Sequence variants of a minibinder against a bacterial pyrophosphokinase

The target was bacterial 2-amino-4-hydroxy-6-hydroxymethyldihydropteridine pyrophosphokinase.

Target sequence: MEKYQQVFIGLGSNLGDGQANLLAAWQRLGEVAGVSLNRLSSPYKTEPVGLNTEYWFTNAVGEITTSLAPTELLTAMLAIETELGRNRTLTKDRPVDLDLLYYGDLIINSQTLIVPHPQIVNRLFVLAPLAELAPAHLHPVLGRTSFALCNKLRVQTGVERQEWAEQGYRCLSS

Starting binder sequence: MTLRERLMRALAVNPEAAAAYRKAVAQHERLARTRGFTPEQIERGMQLLDEDFLGFAEWLARQ

This is the structural model for those sequences.
């Protein structure tokens, strides 16, 4: 009997076509055995700290259901990041970063994995898409909703909701 | 008027928020069981949940 968990994953890119990179990573997540894609947020345009607008970020949050253990899921996520970077030069730059934000109600604090992700409460580029997708979801440590956490950061700027350039994708993900 | 009474009135006119509230209450109950919350911790967590959902329901009403 397999146990399935609700999981939220942060997706980010600041290289090349950010939206295309996020959609590629999202599709690859759905190809992992034991992972089912539920919903993907709008893409968000995020200005980099330090004023160089030439390196815009694209961020989103995805919701999946999975039977993979947290470490198995993390391993699959790292493999996707590496695979999507395969066509790069010898640099270690990857076109997409995937972050494990929540794994069910679990609280994990190990050398290799911290869940819930420790920076959720400080990053509007995580909380804005998360509040779009799951405004009522509770942080298992803080007992606060994504809406409330996002609202505490609303004085921050530089995070703007966009639309997916591939019009059909939004219809398929809803 | 208590926080809970304000919340229940707000949820009565917003079925989506009401459904989300029920799911959040279920999540809180699961956390209470798995982490062994004391009765005081359970009550405090419910108060925070009610505060957050009242804010959410009021925000929805303005949209």
């Amino acid at each position: 009997m397999e146990k399935y968990q609700q999981v939220f994953i942060g997706l980010g890119s600041n290289l090349g076509d950010g939206q295309a990179n996020l959609l590629a990573a999202w599709q690859r997540l759905g190809e992992v055995a034991g992972v089912s894609l539920n919903r993907l947020s709008s893409p968000y345009k995020t200005e980099p700290v330090g004023l160089n607008t030439e390196y815009w970020f694209t961020n989103a949050v995805g919701e999946i259901t999975t039977s993979l253990a947290p470490t198995e899921l993390l391993t699959a996520m790292l493999a996707i990041e590496t695979e999507l970077g395969r066509n790069r030069t010898l640099t270690k730059d990857r076109p997409v970063d995937l972050d494990l934000l929540y794994y069910g109600d679990l609280i994990i604090n190990s050398q290799t994995l911290i869940v819930p992700h420790p920076q959720i409460v400080n990053r509007l580029f995580v909380l804005a898409p998360l509040a779009e997708l799951a405004p009522a979801h509770l942080h298992p440590v803080l007992g606060r909703t994504s809406f409330a956490l996002c609202n505490k950061l609303r004085v921050q700027t530089g995070v703007e909701r966009q639309e997916w350039a591939e019009q059909g994708y939004r219809c398929l993900s809803s | 008027m208590t926080l809970r009474e304000r919340l229940m009135r707000a949820l009565a006119v917003n079925p989506e928020a009401a459904a989300a509230y029920r799911k959040a209450v279920a999540q809180h109950e699961r956390l209470a069981r798995t982490r062994g919350f004391t009765p005081e911790q359970i009550e405090r967590g419910m108060q925070l949940l009610d505060e957050d959902f009242l804010g959410f329901a009021e925000w929805l009403a303005r949209q």

All structures and mutation effects were computed, not measured, with each effect judged from how a structure prediction model scored the interface.

1. A24I, in binder helix 2, scored below the starting design, which remained the reference. A24 had only grazed target A136 and L138, and with isoleucine the binder could not be placed reliably. The branched side chain may have needed more room than this loop allowed.

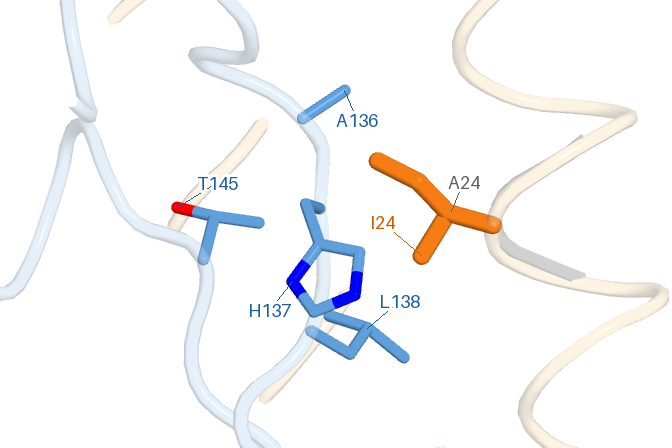
A24I overlaid on the reference pose near target A136, H137, L138 and T145, with the old side chain gray, the new one orange and target residues blue. Dashes in these pictures mark polar contacts in a single prediction; the description keeps to bonds found in a majority of the models.

2. L48N, in helix 3, was predicted to bind better and became the reference. Both side chains lay against target R144, while new packing appeared between binder A24 and target L138 and between binder Q27 and target D105. A polar amide is a reasonable neighbor for arginine, but the gain may have come from these more distant adjustments.

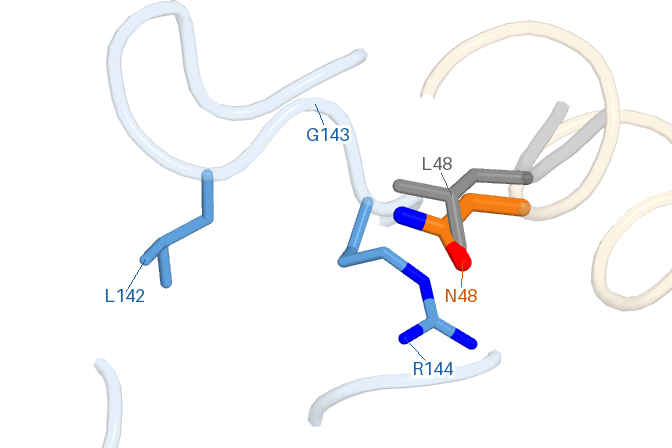
L48N beside target L142, G143 and R144.

3. N48E scored below the reference and was dropped. Glutamate rested against target R144 without forming a salt bridge, despite their opposite charges. The packing just gained by binder A24 and Q27 disappeared, a loss apparently not offset by binder L31 reaching target L138 or by an added hydrogen bond from binder D52 to target T145.

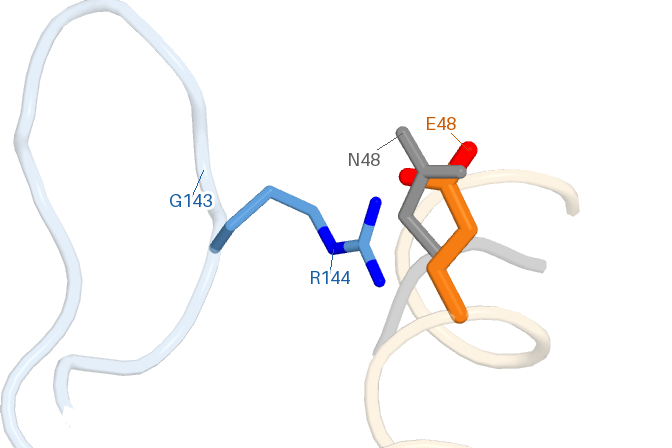
N48E beside target G143 and R144.

4. F53H, in helix 3, was predicted to bind far worse and was not kept. Phenylalanine had packed against target A136 and T145, whereas the histidine candidate had no dependable binding geometry. A polar ring probably suited the small, methyl-bearing patch poorly.

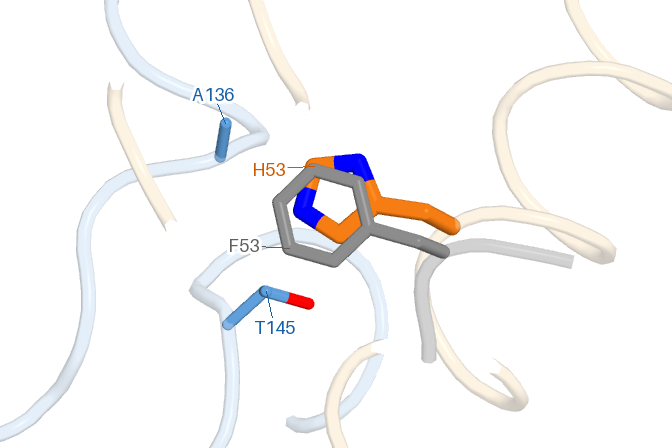
F53H with target A136 and T145.

5. D52N, also in helix 3, fell far below the reference. Aspartate had formed a salt bridge with target R144, hydrogen-bonded to the T145 backbone and packed against T145 and A148. Asparagine is similar in size but neutral, so the model's failure to settle on a complex suggested that the charge mattered.

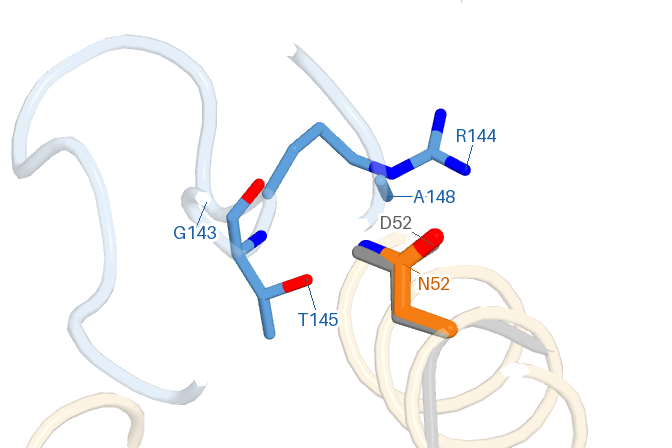
D52N overlaid on the reference pose near target G143, R144, T145 and A148.

6. A24L scored far below the reference, and alanine stayed. A24 had sat against target L138, but leucine left the binder's placement uncertain. Together with A24I, this pointed to a tight space that could not take extra hydrophobic bulk.

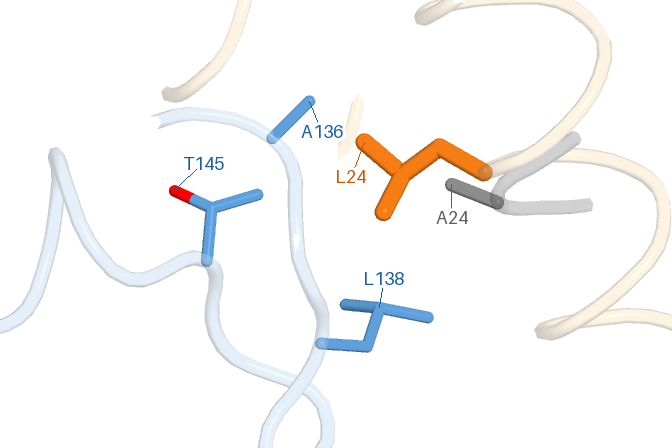
A24L with target A136, L138 and T145.

7. With F53W, predicted binding was far worse, and the candidate was set aside. No reliable arrangement replaced the packing of phenylalanine against target A136 and T145. The larger indole may have crowded this patch; as with histidine, being aromatic was not enough.

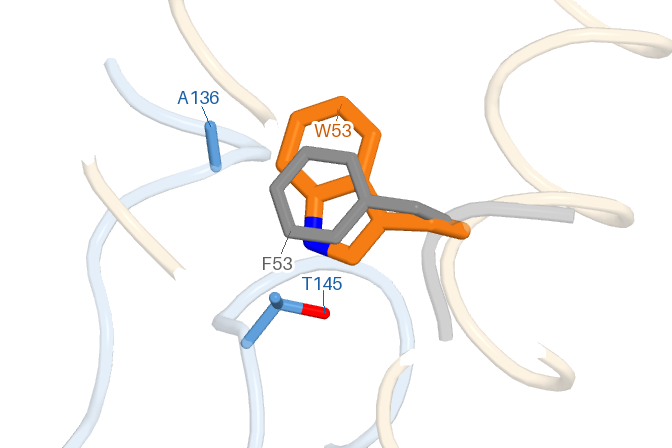
F53W with target A136 and T145.

8. F56Y, in helix 3, scored far above the reference and replaced it. Tyrosine kept the ring contacts with target P135 and F147, while binder Q27 lost its packing against target D105 and its hydrogen bond to the L138 backbone. The hydroxyl might suit a partly exposed site, but the contacts did not explain so large a gain.

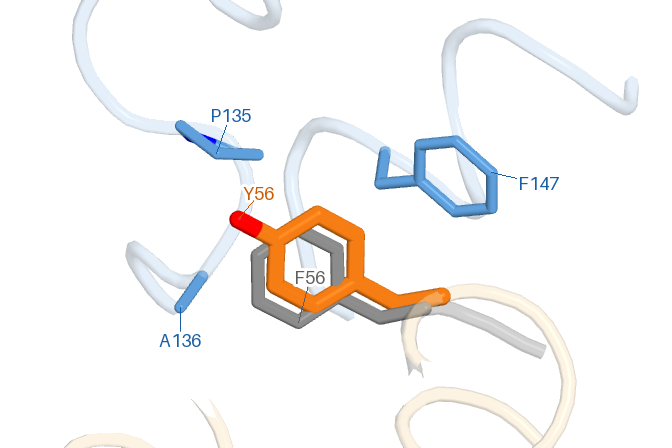
F56Y with target P135, A136 and F147.

9. N48E, now made in the reference carrying Y56, was predicted to bind far worse and was again dropped. Contact with target R144 persisted, but the salt bridge from binder E51 to that arginine was lost. Binder Q27 and R35 gained hydrogen bonds to the backbones of target L138 and V141, respectively. Another carboxylate near binder E51 and D52 may have concentrated too much negative charge on this helix face.

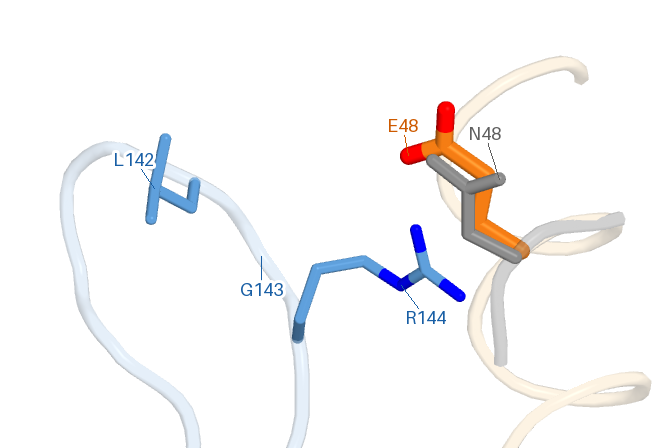
N48E beside target L142, G143 and R144.

10. D52A scored far below the reference and yielded no trustworthy complex. Alanine could supply neither the salt bridge to target R144 nor the hydrogen bond to the T145 backbone, and it offered less surface to A148. Both neutral replacements thus argued for the carboxylate, which was retained.

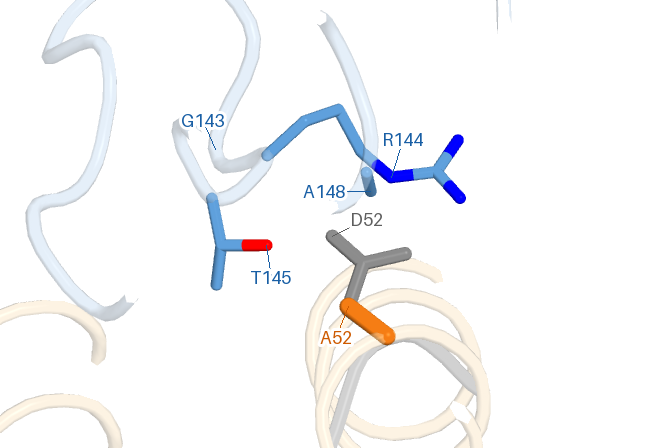
D52A overlaid on the reference pose near target G143, R144, T145 and A148.

11. The helix 2 mutation R35W was predicted to bind far worse and was discarded. Tryptophan preserved the packing against target I107 but lacked arginine's hydrogen bond to the P140 backbone, and binder A24 no longer packed against target L138. The site appeared to favor a long, flexible donor able to pack and reach the backbone at once.

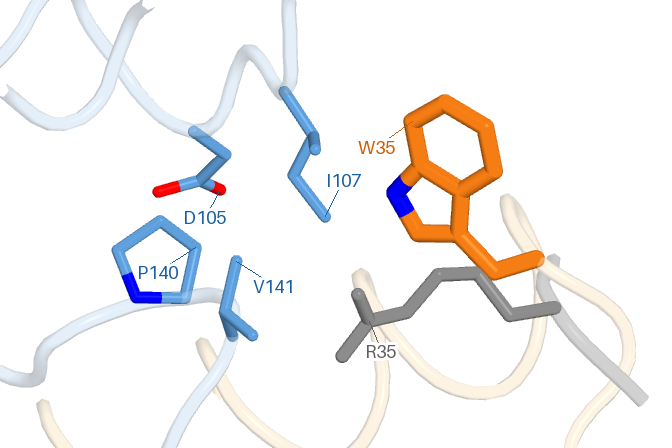
R35W with target D105, I107, P140 and V141.

12. G55V, in helix 3, scored far below the reference, so glycine stayed. Valine, like glycine, only brushed target F147, and the salt bridge between binder E51 and target R144 was lost. The added bulk brought no real packing and may have disturbed how the helix sat, although the contacts left the cause unclear.

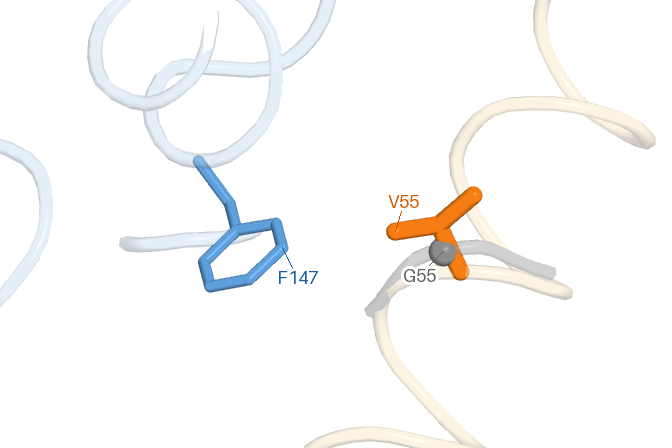
G55V near target F147.

13. L49Y, on the same helix, gave far worse predicted binding and was not carried forward. Leucine had made a hydrophobic contact with target L138, whereas the tyrosine candidate could not be positioned with confidence. A long, rigid ring with a polar tip probably fitted poorly where the two leucines had met.

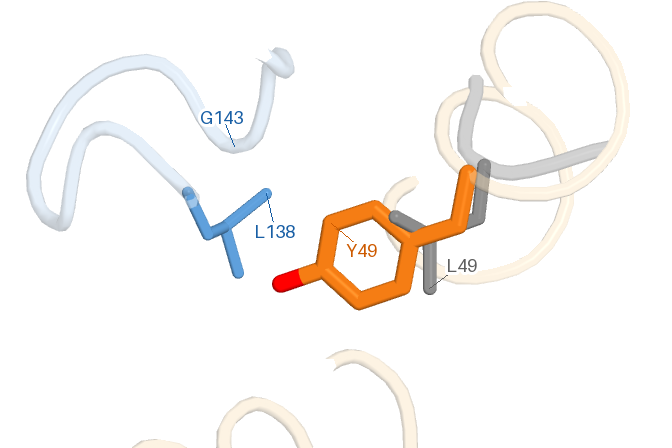
L49Y with target L138 and G143.

14. F53I scored above the reference and took its place, joining L48N and F56Y. Isoleucine only skimmed target A136 and T145, where phenylalanine had packed. Binder Q27 recovered its hydrogen bond to the target L138 backbone, while binder A24 lost its packing against that residue. Given the histidine and tryptophan results, a smaller, fully nonpolar side chain may have let the surrounding interface settle more comfortably.

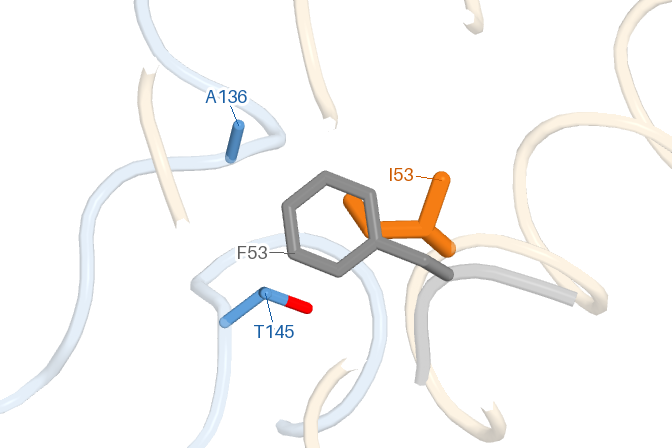
F53I with target A136 and T145.

15. W59M, in helix 3, scored about level with the reference, which was kept. Methionine lay against target F147 as tryptophan had, and binder D52 gained a hydrogen bond to target T145. A flexible hydrophobic side chain seemed able to stand in for the indole.

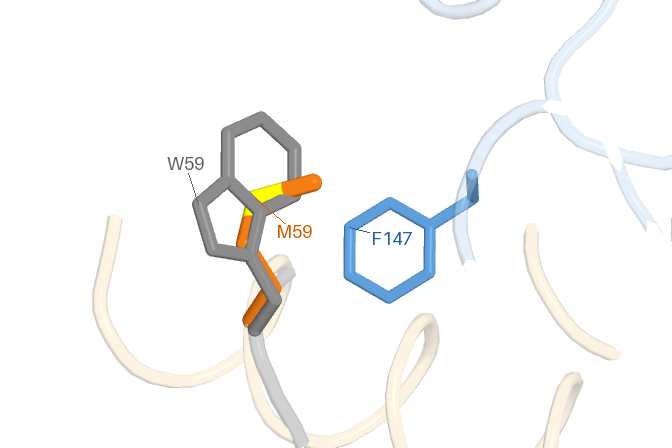
W59M beside target F147.

16. N48L, a return to the starting residue, left predicted binding essentially unchanged, and asparagine was retained. Leucine still contacted target R144, although binder E51 lost its salt bridge to it. The earlier advantage of asparagine therefore seemed to depend on the surrounding sequence. Loss of that bridge alone was also unlikely to explain the large drops in candidates 9 and 12.

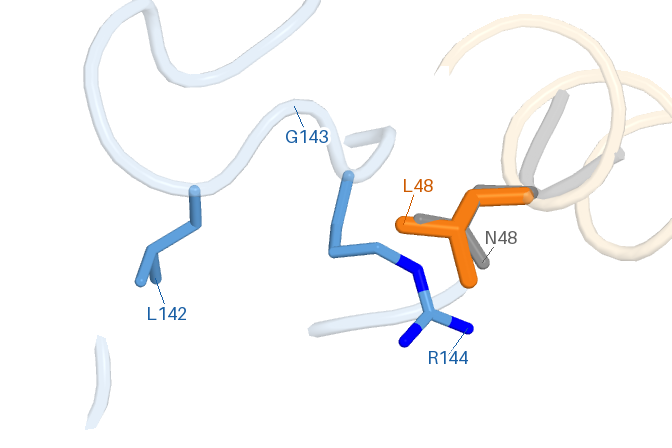
N48L beside target L142, G143 and R144.

The best design was candidate 14, which carried L48N, F53I and F56Y. It scored far above the starting design, and its interface was predicted with confidence.

Final binder sequence: MTLRERLMRALAVNPEAAAAYRKAVAQHERLARTRGFTPEQIERGMQNLDEDILGYAEWLARQ

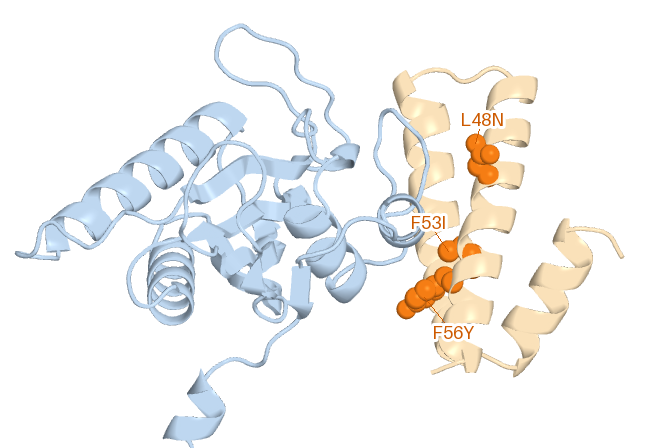
The whole final complex, with the target pale blue, the binder pale orange and the side chains changed by L48N, F53I and F56Y as orange spheres.

Overall, the predictions favored a binder that laid helices 2 and 3 against the target's loops around D105 and from P135 to T145, extending to helical F147 and A148. On helix 3, they favored a negatively charged D52 facing target R144 and the T145 backbone, and an aliphatic L49 against target L138. Tyrosine was strongly preferred to phenylalanine at binder position 56, against target P135 and F147, and compact, nonpolar isoleucine was the best residue tried at 53. Position 59 accepted tryptophan or methionine, and position 48 accepted asparagine or leucine in the final background.

On helix 2, the predictions favored a small residue at 24, near target L138, and arginine at 35 to reach target I107 and the P140 backbone. Binder Q27 hydrogen-bonded to target D105 and the L138 backbone, binder R30 formed a salt bridge with target D105, and binder L31 packed against target D105 and P140, although these positions were not varied.

The predictions disfavored bulkier residues at binder positions 24, 49 and 55, histidine or tryptophan at 53, tryptophan at 35 and loss of the charge at 52. They also disfavored glutamate at 48, even with a target arginine beside it.